Student: The target is a protein adenylyltransferase from Methanotrichaceae: MGTEMTGSNKEEEGSLDEILYILSKNKPVLAERYKVKSLGVFGSQVRGEARRDSDVDILVEFEETPDLFRFMDLEDDLVALLRRRVDLVTKRALKGNIGKRILSEVVEV

The starting minibinder is: SRERMARLIRRVGNYEGLSRLALAYFEAAREYYAERLPGMSEEEIVRRAQRTAERFLEAEYADEAEDLAELRRFLERALAAQ

Predicted structure:
């Protein structure tokens, strides 16, 4: 298999392209509502290792740090948009070699 | 290490305070999810609430990265003991 066949061969739903499209389409509303500065996808979705039941790893950066309830509201909105479990990670929390790896692989919306 | 834990305690004030904060975030998240997602199983609500509390606390203590690894293990033990 010479050509990379993303999503359509190995994934039945929730392909990376579909996830990025949904996030891109909704980013303006999320930015306004939650003061989101940036959004990106990382982890198994980006590495092509995602299973049907994998969480979607999302990296978020805020203009202003939300309180706990706003953080959960954003997570719920993302779950509803993607119809998948979401592991929402803040860019501020990234540290060390793991943080560097995430930043090197993240696909920003 | 003891030194890393001491730094976390100084930032929070004491170990008991940190435990109470972690449990408060977990309980707030659990109540939130139970109210807003009535079709979700209790197990899924608990798992999600635990994840949310961990992520939010990690962000609050981001400048204590090494101590955050120990904090995460502590949170996992504390939440599992409920």
């Amino acid at each position: 298999m010479g050509t990379e066949m993303t999503g359509s061969n190995k994934e039945e739903e929730g392909s990376l392209d579909e996830i990025l499209y949904i996030l891109s389409k909704n980013k303006p509303v999320l930015a306004e509502r939650y003061k989101v500065k940036s959004l990106g996808v990382f982890g198994s979705q980006v590495r092509g290792e995602a299973r049907r039941d994998s969480d979607v790893d999302i990296l978020v950066e805020f203009e202003e740090t939300p309180d706990l309830f706003r953080f959960m509201d954003l997570e719920d909105d993302l779950v509803a948009l993607l119809r998948r479990r979401v592991d929402l990670v803040t860019k501020r929390a990234l540290k060390g070699n793991i943080g560097k790896r995430i930043l090197s692989e993240v696909v920003e919306v | 290490s003891r030194e890393r834990m001491a730094r976390l305690i100084r930032r929070v004030g004491n170990y008991e305070g940190l435990s109470r904060l972690a449990l408060a975030y977990f309980e707030a998240a659990r109540e939130y999810y139970a109210e807003r997602l009535p079709g979700m199983s209790e197990e899924e609500i608990v798992r999600r609430a635990q994840r949310t509390a961990e992520r939010f606390l990690e962000a609050e203590y981001a400048d204590e990265a090494e101590d955050l690894a120990e904090l995460r293990r502590f949170l996992e033990r504390a939440l599992a003991a409920q």

Tutor: Every structure and effect here comes from comparing computed predictions, not from measurement.

Student: What's the call on p.Ala59Leu: keep, cut or indifferent?

Tutor: Keep; predicted binding improves greatly. The starting design has no reliable placement on the target, whereas Leu59, in the binder's second helix, rests against target Thr65 and Thr90. The larger nonpolar side chain probably supplies an anchor that alanine cannot. This becomes the running best.

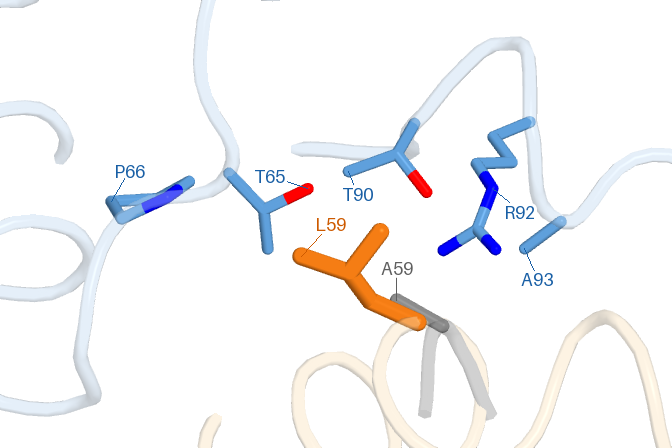
The p.Ala59Leu site near target Thr65 and Thr90, with the old side chain gray, the new one orange and target residues blue. Each close-up shows one of several predicted models, with close polar atoms joined by dashes; the text counts only contacts that most of the models share.

Student: How does p.Tyr32Trp/p.Glu58Leu alter the interaction?

Tutor: The predicted interaction is greatly diminished, with no dependable pose left. In the running best, first-helix Tyr32 packs against target Phe69 and Met72 and hydrogen-bonds to Asp73 and Asp76, while binder Glu58 only grazes target Ala93. Tryptophan is bulkier and lacks the hydroxyl, and leucine removes a charge, so either could be responsible.

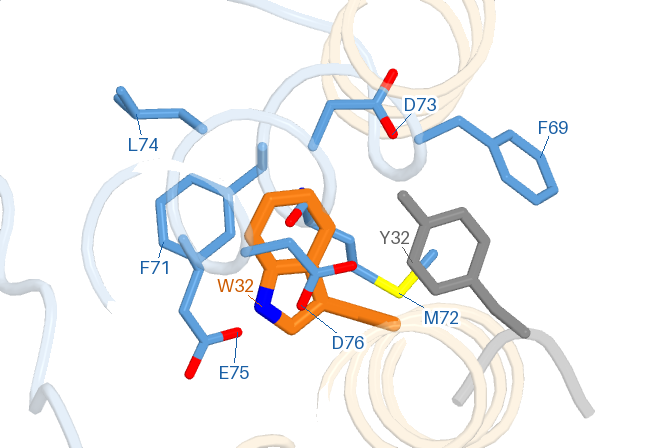
The p.Tyr32Trp substitution, overlaid on the earlier pose, near target Phe69, Met72, Asp73 and Asp76.

Student: How would you rate p.Leu37Tyr as a modification?

Tutor: Beneficial, by prediction. Leu37, in a binder loop, hardly reaches target Asp76. Tyrosine both packs against it and hydrogen-bonds to it, so a longer side chain with a donor seems to suit that carboxylate. It joins the running best.

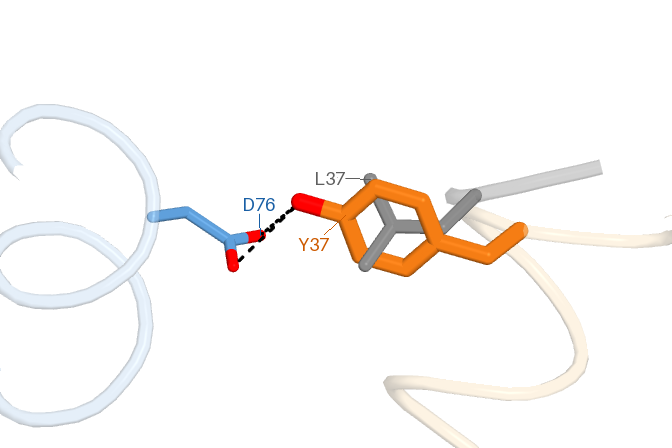
The p.Leu37Tyr substitution beside target Asp76.

Student: Is p.Tyr25Gln positive, negative or null for affinity?

Tutor: Strongly negative, as modelled. Tyr25, in the binder's first helix, lies against target Leu68, and with glutamine no convincing complex forms. A polar amide is probably a poor replacement for a ring covering a hydrophobic side chain.

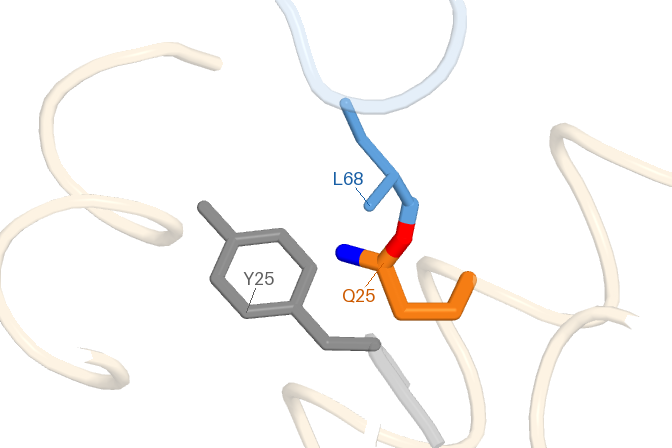
The p.Tyr25Gln substitution beside target Leu68.

Student: What does p.Ala62Tyr do to target engagement?

Tutor: Much weaker engagement is expected. Binder Ala62 sits in a loop, against target Arg92, with a backbone hydrogen bond to Lys95. With tyrosine the placement becomes uncertain, perhaps because so close an approach leaves no room for a ring.

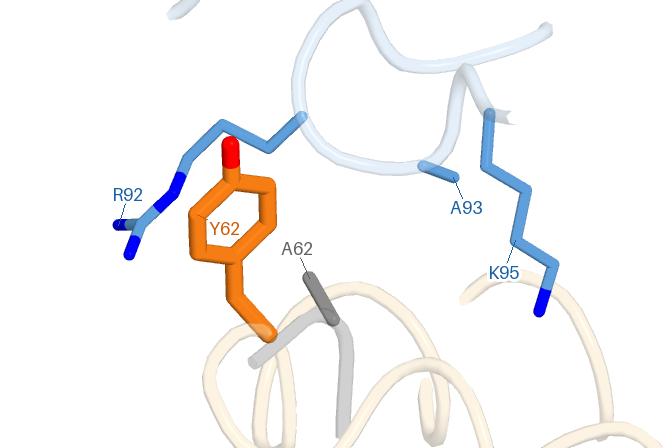
The p.Ala62Tyr substitution near target Arg92, Ala93 and Lys95.

Student: Would swapping the running best for the p.Glu58Pro variant improve our hit?

Tutor: No, it is a large predicted setback. Glu58 only brushes target Ala93, yet the proline variant has no trustworthy pose. Proline lacks a backbone amide hydrogen and may distort the binder's second helix right beside Leu59.

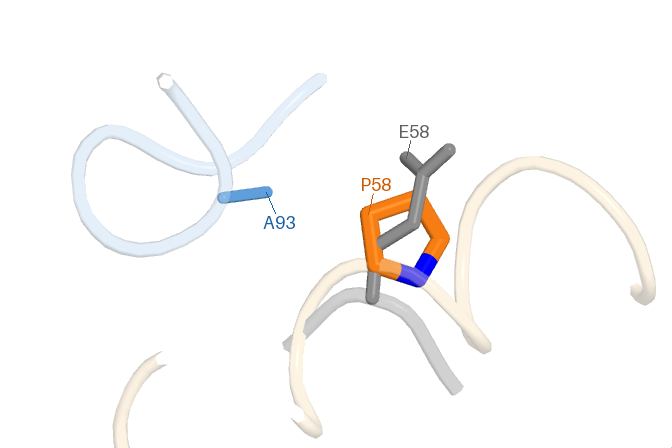
The p.Glu58Pro substitution near target Ala93.

Student: Keep, cut or indifferent on p.Leu59Ser?

Tutor: Cut; predicted binding worsens. Leu59 now contacts target Thr65, Pro66, Thr90 and Arg92. Serine hydrogen-bonds to Thr90 and makes a backbone hydrogen bond with Arg92, but packs only against Thr90. Elsewhere, binder Thr52 gains contact with target Phe71, and binder Ala62 loses its bond to target Lys95. The new polar contacts apparently cannot repay the lost nonpolar bulk.

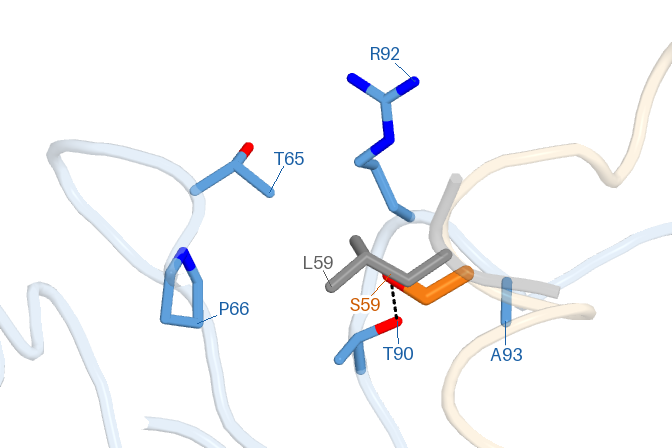
The p.Leu59Ser substitution among target Thr65, Pro66, Thr90 and Arg92.

Student: How does p.Glu44Asp change the interaction?

Tutor: It leaves the predicted interaction essentially unaltered. Glu44, in the binder's second helix, is just within reach of target Arg85, and the shorter aspartate makes no lasting contact. That marginal touch seems to matter little, and the running best retains glutamate.

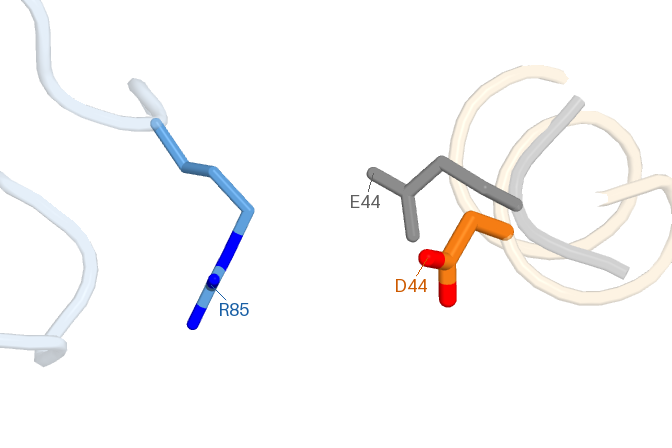
The p.Glu44Asp substitution near target Arg85.

Student: How do you rate p.Ala28Ile/p.Leu59Phe?

Tutor: Beneficial for predicted binding. In the binder's first helix, Ala28 scarcely meets target Leu68 and Phe69, while isoleucine packs against both. Phe59 keeps leucine's partners, target Thr65, Pro66, Thr90 and Arg92. Binder Tyr32 loses its hydrogen bond to target Asp76, and binder Tyr33 its contact with target Met72. Fuller hydrophobic packing plausibly outweighs those losses, though neither substitution can be credited alone. Both enter the running best.

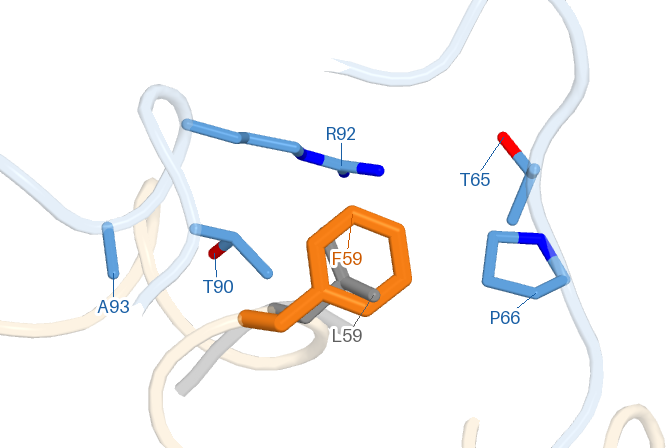
The p.Leu59Phe substitution among target Thr65, Pro66, Thr90 and Arg92.

Student: On this background, is p.Tyr25Gln positive, negative or null?

Tutor: Strongly negative again for predicted affinity. The ring's contact with target Leu68 goes, and so does any reliable pose. Binder Ile28 also touches Leu68, but apparently cannot stand in for Tyr25.

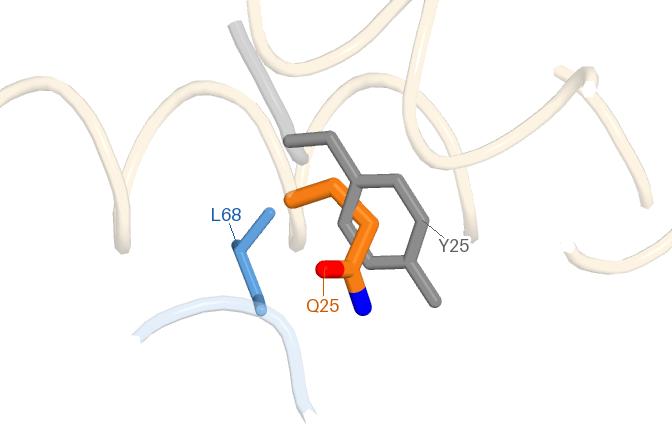
The p.Tyr25Gln substitution next to target Leu68.

Student: What consequence do you predict for p.Asp67Leu/p.Arg72Asn?

Tutor: Probably much weaker engagement. Both sit in the binder's third helix, where Asp67 skims target Lys95 and Gly96, and Arg72 skims target Val89. Neither replacement holds a target contact, although binder Thr52 gains packing with target Phe71 and a hydrogen bond to Glu75. These small changes don't explain so large a drop. Removing the charges might disturb electrostatics or the binder's fold, but the two effects cannot be separated.

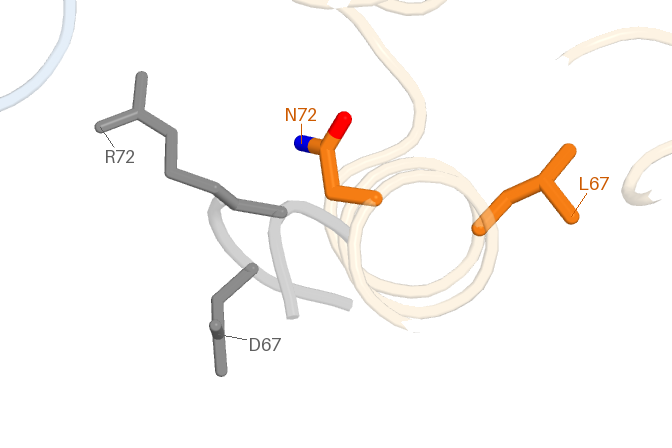
The p.Asp67Leu/p.Arg72Asn substitutions, with the old binder overlaid on the new pose and no target residue near enough to draw.

Student: Would the p.Arg55Met variant improve on the running best?

Tutor: No, the prediction is a major setback. From the binder's second helix, Arg55 lies against target Phe71, Leu88 and Val89 and forms a salt bridge with Asp87. Methionine touches Phe71 and Thr90 but cannot make that bridge, and the binder shifts. Its Ile28 and Tyr32 find new contacts, but Tyr32, Tyr33 and Tyr37 lose hydrogen bonds to target Asp73, Glu75 and Asp76, respectively. Arginine's charged tip probably helps hold the whole arrangement in register.

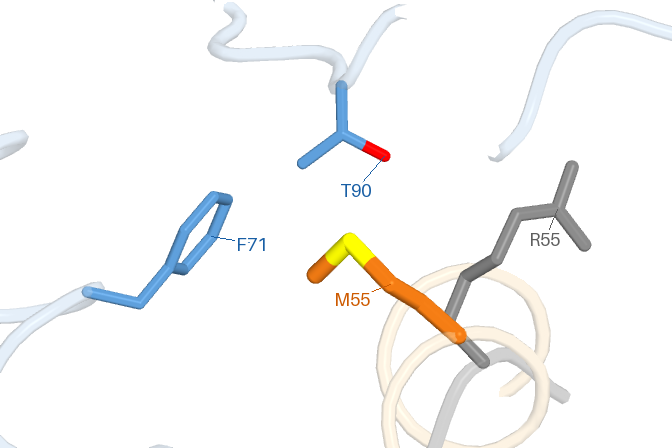
The p.Arg55Met substitution near target Phe71 and Thr90, with the old binder overlaid on the new pose.

Student: What's your call on p.Phe56Trp?

Tutor: Cut; modelled binding worsens. Phe56, in the binder's second helix, nestles against target Asp67, Leu68 and Phe71. Tryptophan keeps these and adds Pro66, so the contacts alone don't explain the decline. The larger ring may simply fit less comfortably.

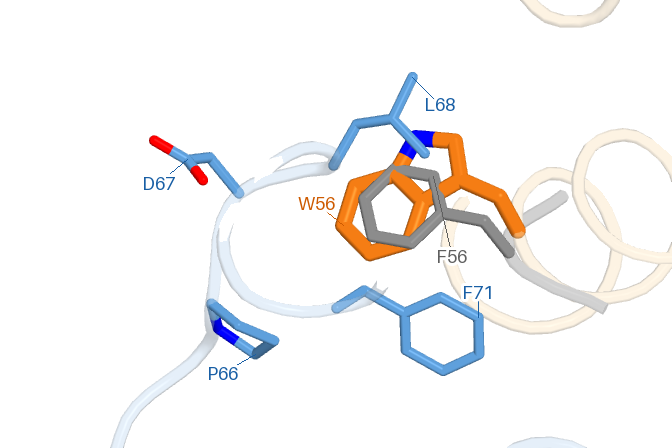
The p.Phe56Trp substitution among target Pro66, Asp67, Leu68 and Phe71.

Student: How does p.Glu58Asn affect the interaction?

Tutor: The computed interaction is sharply diminished. Asparagine grazes target Ala93 just as glutamate does. Binder Tyr32 even regains its bond to target Asp76, and binder Arg47 is no longer close to the like-charged target Arg85, so the contacts offer no explanation. Every design replacing Glu58 fares much worse, which suggests its charge or its support of the helix matters.

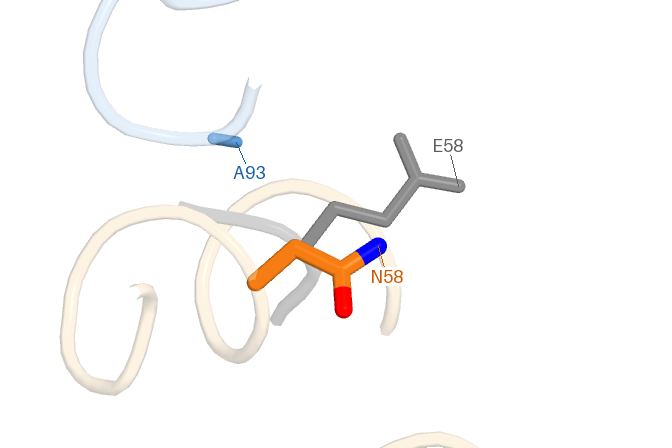
The p.Glu58Asn substitution near target Ala93.

Student: What rating does p.Leu79Val get?

Tutor: Beneficial, the predictions say, and it is carried forward. Neither side chain at this third-helix position holds a contact with the target. Binder Thr52 gains packing against target Phe71, but that also happens in designs that fare worse. The cause is unclear and may lie in how the binder's helices settle together.

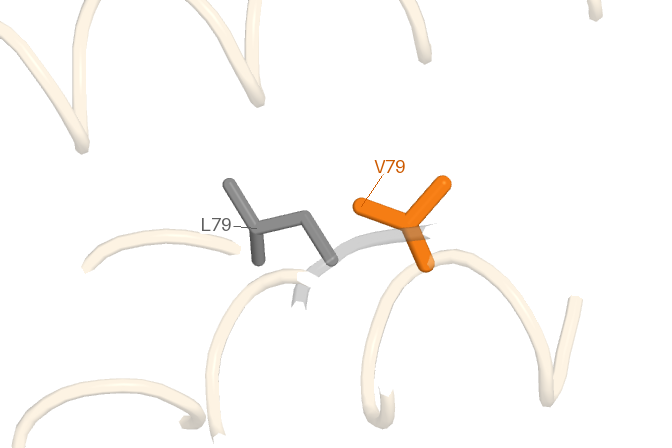
The p.Leu79Val substitution, with no target residue near enough to draw.

Student: Is p.Tyr32Phe/p.Leu71Val positive, negative or null for affinity?

Tutor: Negative, as predicted here. Binder Phe32 keeps target Met72 and adds Phe69, but has no hydroxyl to bond with Asp73. Binder position 71, in the third helix, makes no stable target contact with either side chain. Binder Tyr33 gains target Met72, while binder Thr52 loses target Phe71 and binder Asp63 loses its salt bridges to target Arg92 and Lys95. The missing hydroxyl is a plausible cause, but altered internal packing from valine could also contribute.

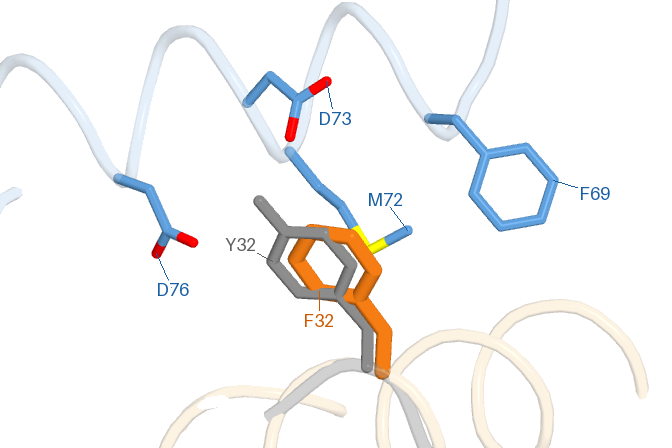
The p.Tyr32Phe substitution near target Phe69, Met72, Asp73 and Asp76.

Student: Which design comes out best overall?

Tutor: The one carrying p.Ala28Ile/p.Leu37Tyr/p.Ala59Phe/p.Leu79Val, which has a confidently modelled interface and far better predicted binding than the start: SRERMARLIRRVGNYEGLSRLALAYFEIAREYYAERYPGMSEEEIVRRAQRTAERFLEFEYADEAEDLAELRRFLERAVAAQ

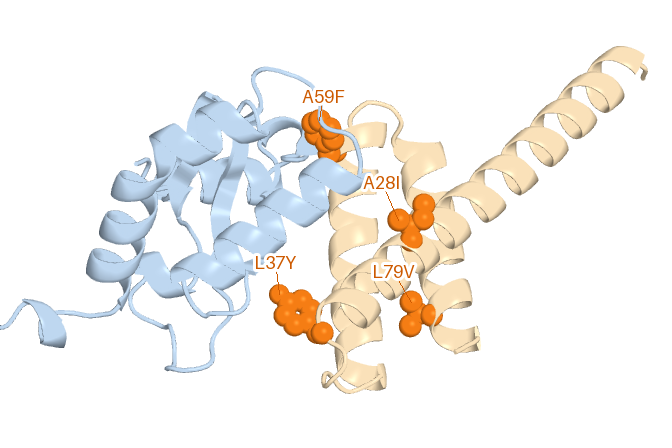
The final complex, with the target pale blue, the binder pale orange and side chains that differ from the start as orange spheres.

Student: So what does this target want from a binder?

Tutor: The predictions favor a well-fitted hydrophobic center. Binder Tyr25, Ile28, Thr52 and Phe56 together cover target Leu68, Phe69, Phe71 and Met72, and a large nonpolar residue at binder position 59, leucine or phenylalanine, lies against target Thr65, Pro66, Thr90 and Arg92.

Around that center they favor complementary polar groups. Binder Tyr32, Tyr33 and Tyr37 hydrogen-bond to target Asp73, Glu75 and Asp76. Binder Arg36, Arg48, Arg51 and Arg55 pair with target acids, notably Arg55 with Asp87, and binder Asp63 pairs with target Arg92 and Lys95. Of these, only positions 37 and 55 are varied alone.

In the binder, they argue against glutamine at 25, a small residue at 59, extra bulk at 56 or 62, and losing the charge at 55. They also favor keeping Glu58 and treating the third helix with care, since residues with little or no target contact can still change predicted binding.